Fitting a minibinder to a Streptomyces ANTAR protein

The starting design is an 80-residue minibinder that lays its third and fourth helices against a mostly helical patch of an ANTAR domain-containing protein from Streptomyces.

The target sequence, which may be one domain of the protein: MLSKNRGDGAGKEFSHALGSHASVERATGVLHAVHGMSPAAGFEVLREVAQHTGLTLHSVAESVMAWALGGPLPEMVDQELNAAVRRRMPGDGTQQPG

The starting binder: SRLAEELIEEAAKGAPSPEEAERVKRELREVVEEVRREVKGLSEEEFIDRAANRMLRRLLDEGYMEALGALVKYRQRRRA

In silico complex, binder last:
Amino acid sequence: MLSKNRGDGAGKEFSHALGSHASVERATGVLHAVHGMSPAAGFEVLREVAQHTGLTLHSVAESVMAWALGGPLPEMVDQELNAAVRRRMPGDGTQQPG
Amino acid sequence: SRLAEELIEEAAKGAPSPEEAERVKRELREVVEEVRREVKGLSEEEFIDRAANRMLRRLLDEGYMEALGALVKYRQRRRA
């Protein structure tokens, strides 16, 4: 269901697609501001969460944006987001407690 | 109001310079005035929620990313 979902050829939907793209870029900005991730790393986090949850990239980005505005994250998104962020945290040799 | 001022101050604490902090405060005071003019009869809680959401959007649009992060973290702490 990647592209040819219907409405993909409508020029009027073009402004919505631009808004969805802006949401993904804003969500990476939130991950940067909160977790210190580069834009590329933040994008990879969103992509991984989308893959593991089955949600679209834009849906994950919108959830992150809603969370930044004070809303709750869906439980699956919260869990996958935390895992993806932890995998990309800096600190090569300091991860081992104990 | 007091809560609105708290939001503005917390966001400004994130700014990387005093000059940017002042720009953030100016922008967010405008946001408060916009919300105040836009709606009447809101409870203080409803007003603050609407203003905070508008502040986050304004900070994103203007690219004040450190202030955005500070405000996001502050709101999350209050909700926890």

On binder helix 3, Leu56 meets target Leu69, Leu60 rests against target Arg26 and Met65, and Asp61 forms a salt bridge with that arginine. On helix 4, the binder's own Met65 touches target Gly29, Val72 sits against target Trp67 and Ala68, Lys73 meets target Val34, and Gln76 leans on target Trp67. Binder Arg75 and Arg79 hydrogen-bond to the target backbone at Leu69 and Gly70, respectively.

Every structure and binding outcome here is computed rather than measured. Each variant is built from and compared with the reference, meaning the best design so far.

Is L60K+R79F favourable or unfavourable for binding? It is predicted to be unfavourable. Lysine puts a positive charge where binder Leu60 meets target Arg26 and Met65, while phenylalanine cannot make the side-chain hydrogen bond that arginine offers target Gly70. Either could hurt, but the variant has no reliable pose and the mutations cannot be judged separately.

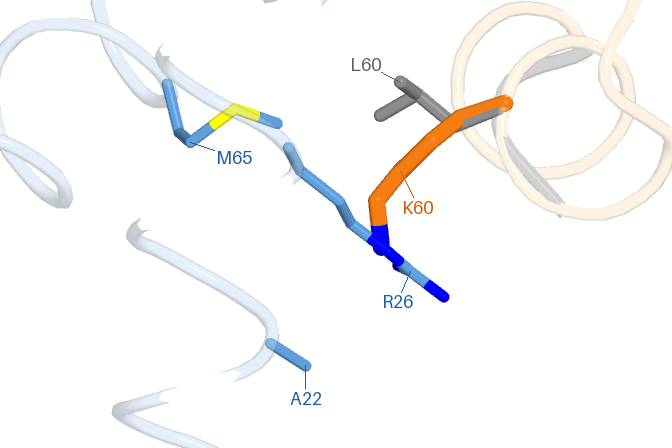
L60K overlaid on the reference pose, with the old side chain in gray, the new one in orange, and target Ala22, Arg26 and Met65 in blue. Only one of the repeated predictions is pictured each time, with dashes for its possible hydrogen bonds; the text counts only contacts that most of the models share.

What does D61Y do to binding? Predicted binding suffers. Binder Asp61 pairs with target Arg26, and a neutral tyrosine cannot keep that salt bridge. Losing the charge pair is a likely cause, although the new ring cannot be placed with confidence.

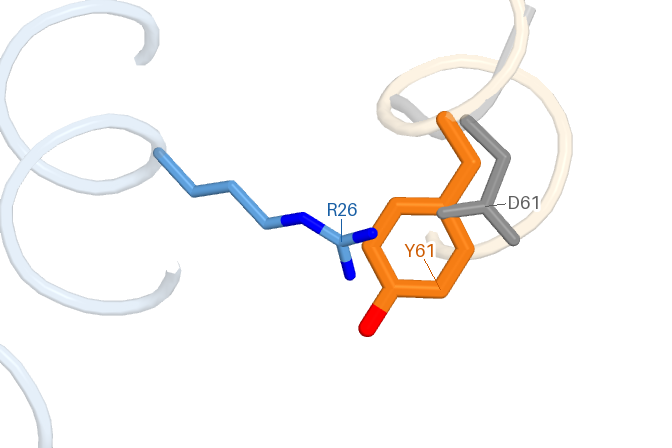
D61Y overlaid on the reference pose, beside target Arg26.

Is L60N+D61V tolerated without loss of affinity? No, predicted affinity falls, and no dependable pose emerges. The binder trades a hydrophobic contact with target Arg26 and Met65 for a polar amide, and again gives up the acid that pairs with Arg26. Both changes may contribute.

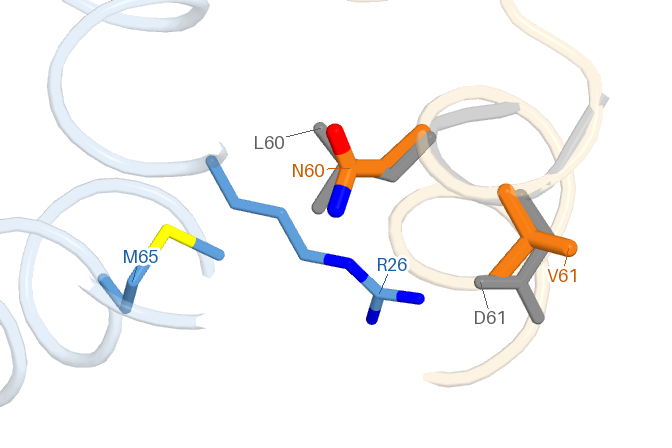
L60N+D61V overlaid on the reference pose, with target Arg26 and Met65.

Does N53D+M65A help or hinder binding? It is expected to hinder it. Binder Asn53, which only grazes target Leu69, becomes charged, and binder Met65, which reaches target Gly29, shrinks to alanine. A charge beside leucine or a lost contact could explain the drop, but the variant's placement is uncertain.

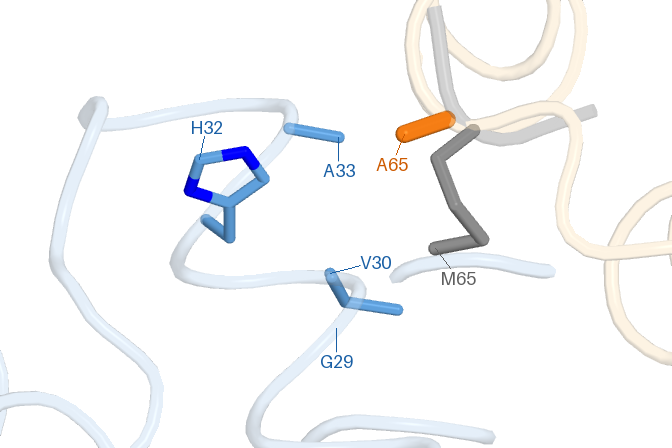
M65A overlaid on the reference pose, with target Gly29, Val30, His32 and Ala33.

How does K73L affect binding? Predicted binding is about the same, so the mutation is not kept. Binder Lys73 lies against target Val34, and leucine might stand in for the hydrocarbon part of lysine. Without a trustworthy pose, that remains a guess.

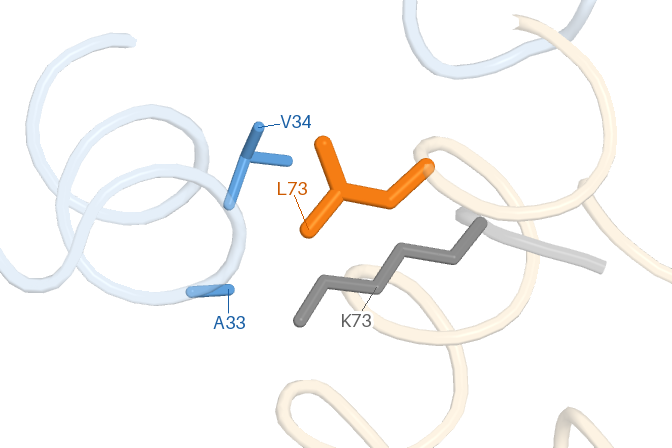
K73L beside target Ala33 and Val34.

Can the binder take R75K without losing affinity? Yes, computed affinity is essentially unchanged, and the reference stays. Binder Arg75 donates a hydrogen bond to the backbone of target Leu69. Lysine is also a positively charged donor, though the model is too uncertain to show whether the bond survives.

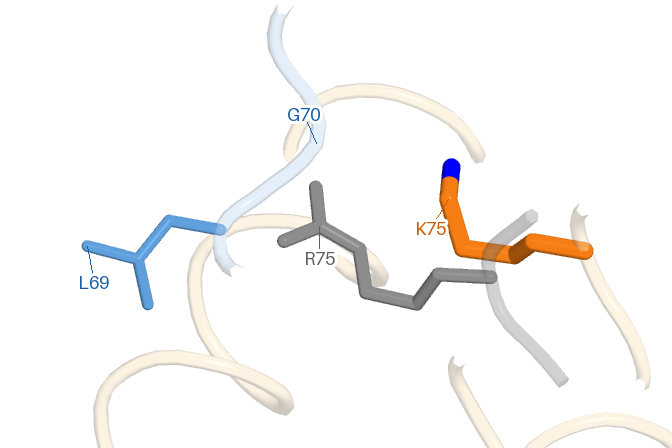
R75K beside target Leu69 and Gly70.

Is K73H favourable or unfavourable? The prediction is unfavourable. Histidine replaces the flexible binder lysine next to target Val34 with a polar ring. Since leucine is tolerated, this spot may prefer an aliphatic chain, but there is no firm pose to confirm it.

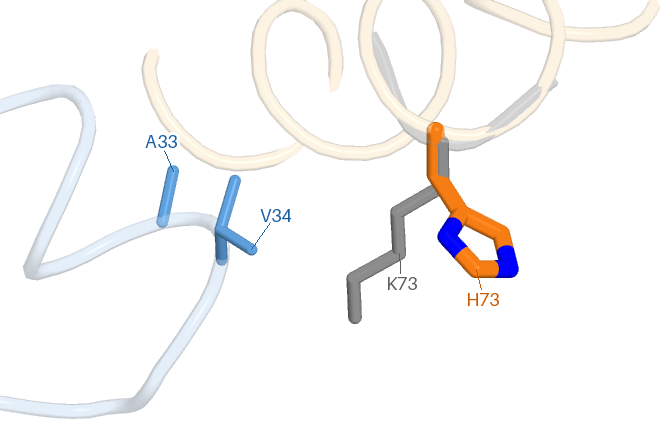
K73H overlaid on the reference pose, with target Ala33 and Val34.

What is the effect of L60I+Q76R? Predicted binding improves greatly, and this variant becomes the reference. Binder Ile60 keeps leucine's contacts with target Arg26 and Met65. Where Gln76 simply rests on target Trp67, Arg76 lies against Trp67 and Gly70 and hydrogen-bonds to the target backbone at Trp67, Gly70 and Gly71. A long hydrogen-bond donor suits the end of a helix, where backbone carbonyls often lack partners.

The pose also shifts: binder Asn53 settles against target Leu69, binder Leu56 gains target Met65 and Ala68, and binder Met65 leaves target Gly29. The arginine is a tempting explanation, but the gain belongs to the pair.

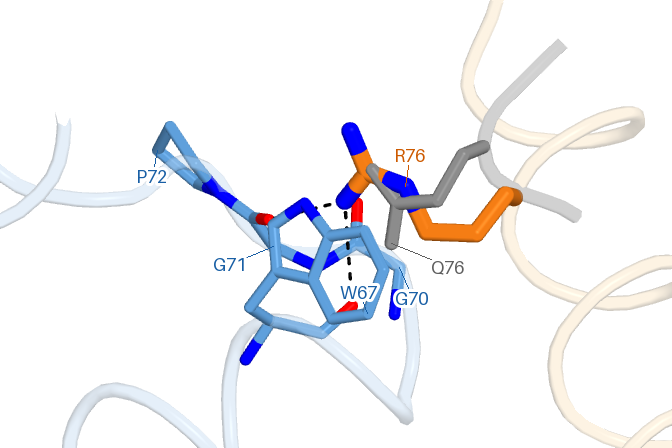
Q76R with target Trp67, Gly70, Gly71 and Pro72.

Does affinity survive R75F? Yes, and it is predicted to rise sharply, so the mutation joins the reference. Binder Arg75 both touches target Leu69 and bonds to its backbone, whereas Phe75 keeps only the packing. Binder Leu56 also loses touch with target Met65. A nonpolar ring against the target's leucine appears to be worth more than the hydrogen bond it replaces.

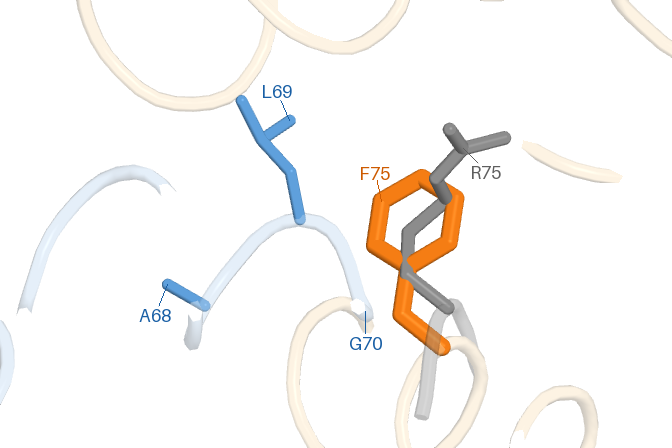
R75F with target Ala68, Leu69 and Gly70.

Is R76P good or bad for binding? It is predicted to be very bad. In the current reference, binder Arg76 lies against target Trp67. Proline lacks that reach and tends to break helices, so it may disturb helix 4 as well. The variant has no convincing pose.

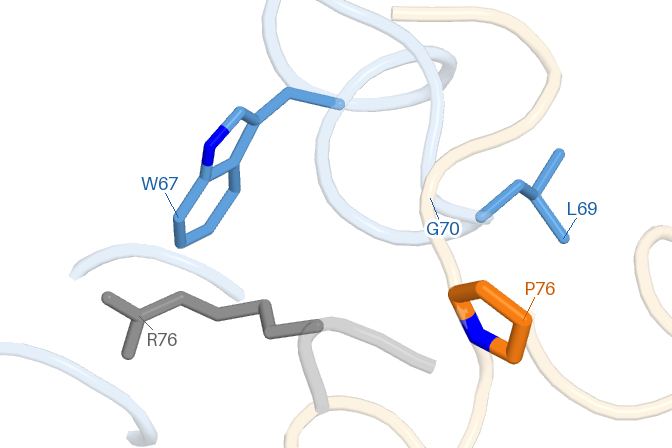
R76P overlaid on the reference pose, with target Trp67, Leu69 and Gly70.

How does binding respond to M65K+F75Y? Modelled binding suffers badly, and the pose is uncertain. Binder Met65, now against target His32, gains a charge, while the ring against target Leu69 gains a hydroxyl. Both make a packing residue more polar and perhaps costlier to bury, but neither can be blamed alone.

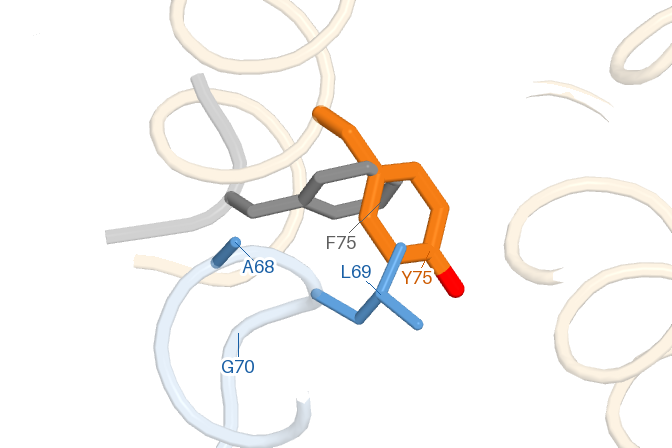
F75Y with target Ala68, Leu69 and Gly70.

Is L56F+R76H tolerated? No, much of the predicted affinity is lost. Binder Phe56 keeps leucine's contacts with target Ala68 and Leu69 and adds target Val30 and Met65. Binder His76 stays against target Trp67 and bonds to its backbone. These contacts do not explain the loss, a reminder that touching more of the target need not make a better design.

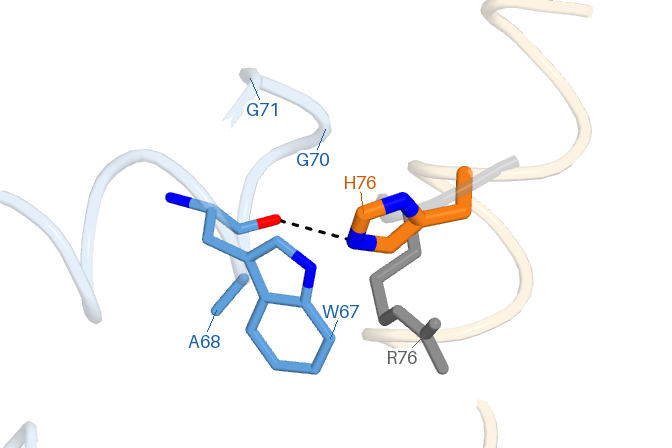
R76H with the old binder overlaid on the new pose, showing target Trp67, Ala68, Gly70 and Gly71.

Does A52I work for or against binding? Strongly against, in the prediction. Binder Ala52 only brushes target Leu69, and isoleucine makes fuller contact. However, binder Asn53 loses that same leucine, and binder Leu56 loses target Ala68. The added bulk may push its neighbours off the surface.

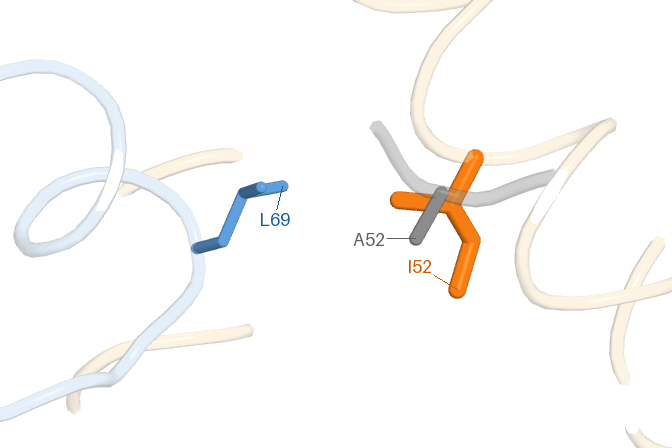
A52I beside target Leu69.

What does L68V do to binding? Predicted binding improves, and the mutation is carried forward. Binder Val68 touches target Ala33 just as leucine does, while binder Leu56 exchanges target Ala68 for target Met65. The shorter side chain may let the helices seat more comfortably, though the contacts give no clear cause.

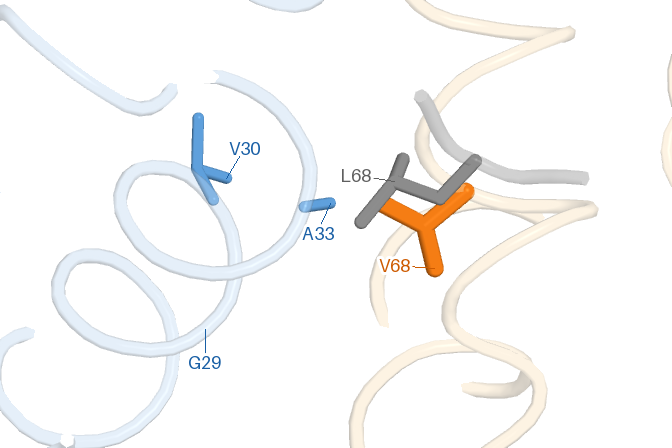
L68V with target Gly29, Val30 and Ala33.

Is G69L accepted without a cost in affinity? Yes, predicted affinity is about level, and the reference is unchanged. Binder Gly69 scarcely reaches target Ala33, whereas leucine meets both Ala33 and Val34, and binder Ile60 regains target Met65. There seems to be room here, but filling it brings no clear reward.

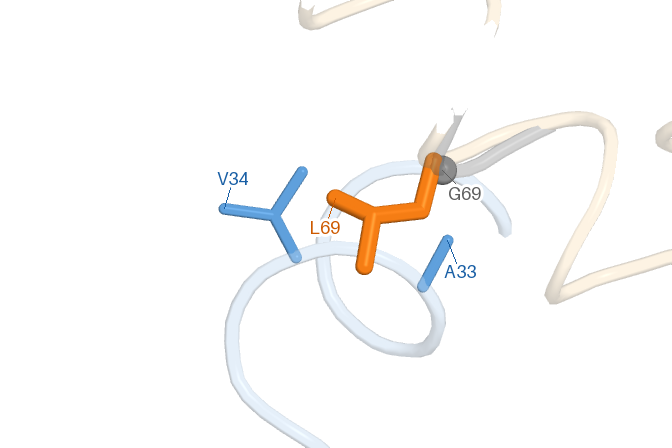
G69L beside target Ala33 and Val34.

Is I60S favourable or unfavourable for binding? It is computed to be strongly unfavourable, with no reliable pose. Binder Ile60 rests against target Arg26, whose side chain has a hydrocarbon stem as well as a charged tip. Small, polar serine probably cannot supply that packing, a reading consistent with the earlier lysine and asparagine variants.

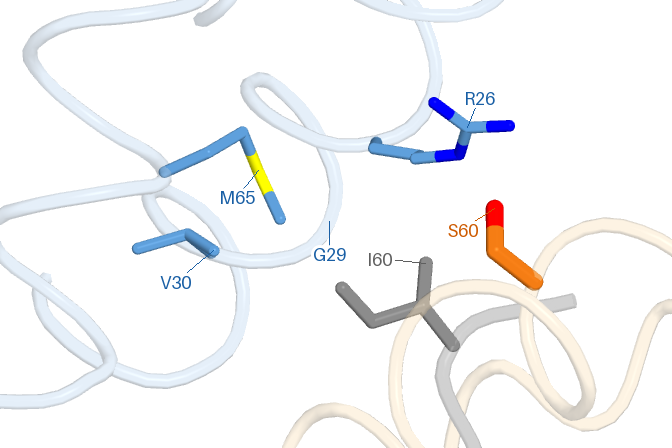
I60S with target Arg26, Gly29, Val30 and Met65.

What effect does F75R have? Predicted binding falls steeply. Restoring the original arginine removes the binder ring that now covers target Ala68 and Leu69, and the pose becomes uncertain. This mirrors R75F and supports the idea that the patch prefers a nonpolar partner.

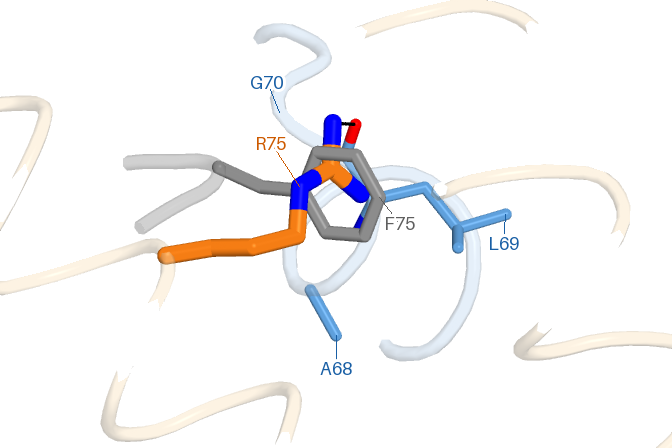
F75R with target Ala68, Leu69 and Gly70.

The best design overall carries L60I+L68V+R75F+Q76R. It is predicted to bind far better than the start, and its interface is modelled with confidence.

Its sequence: SRLAEELIEEAAKGAPSPEEAERVKRELREVVEEVRREVKGLSEEEFIDRAANRMLRRLIDEGYMEAVGALVKYFRRRRA

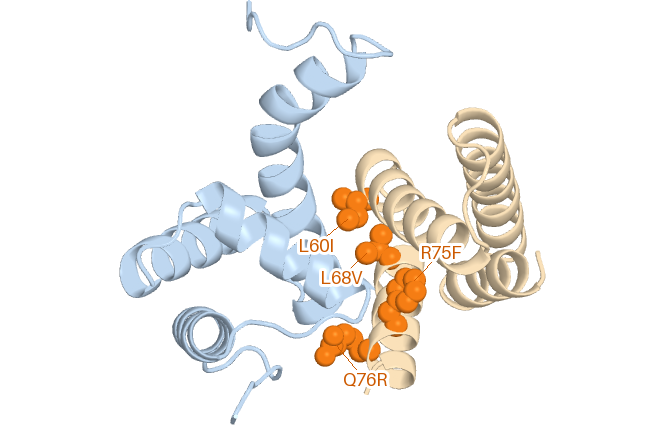
The whole final complex, with the target in pale blue, the binder in pale orange, and side chains that differ from the start as orange spheres.

For this target, the predictions favour a binder that engages both Arg26 and the stretch from Trp67 to Gly71. At target Arg26, they favour a sizeable hydrophobic residue such as isoleucine at binder position 60, next to an aspartate at 61. Around target Ala68 and Leu69, the clearest preference is for phenylalanine over arginine at binder position 75, with binder Asn53, Leu56 and Val72 completing the packing. Arginine at binder position 76 reaches the backbone where the target helix becomes a loop, though its benefit is seen only together with L60I. Opposite target Ala33, valine does better than leucine at binder position 68. Binder Met65 and Arg79 add contacts with target His32 and Gly70, but neither is tested alone.

The predictions argue against polar residues at binder position 60, losing the acid at 61, isoleucine at 52, histidine at 73 and proline at 76. Larger side chains at binder positions 52, 56 and 69 all add contacts, yet none of those variants improves, so matching the target's chemistry looks more useful than adding bulk.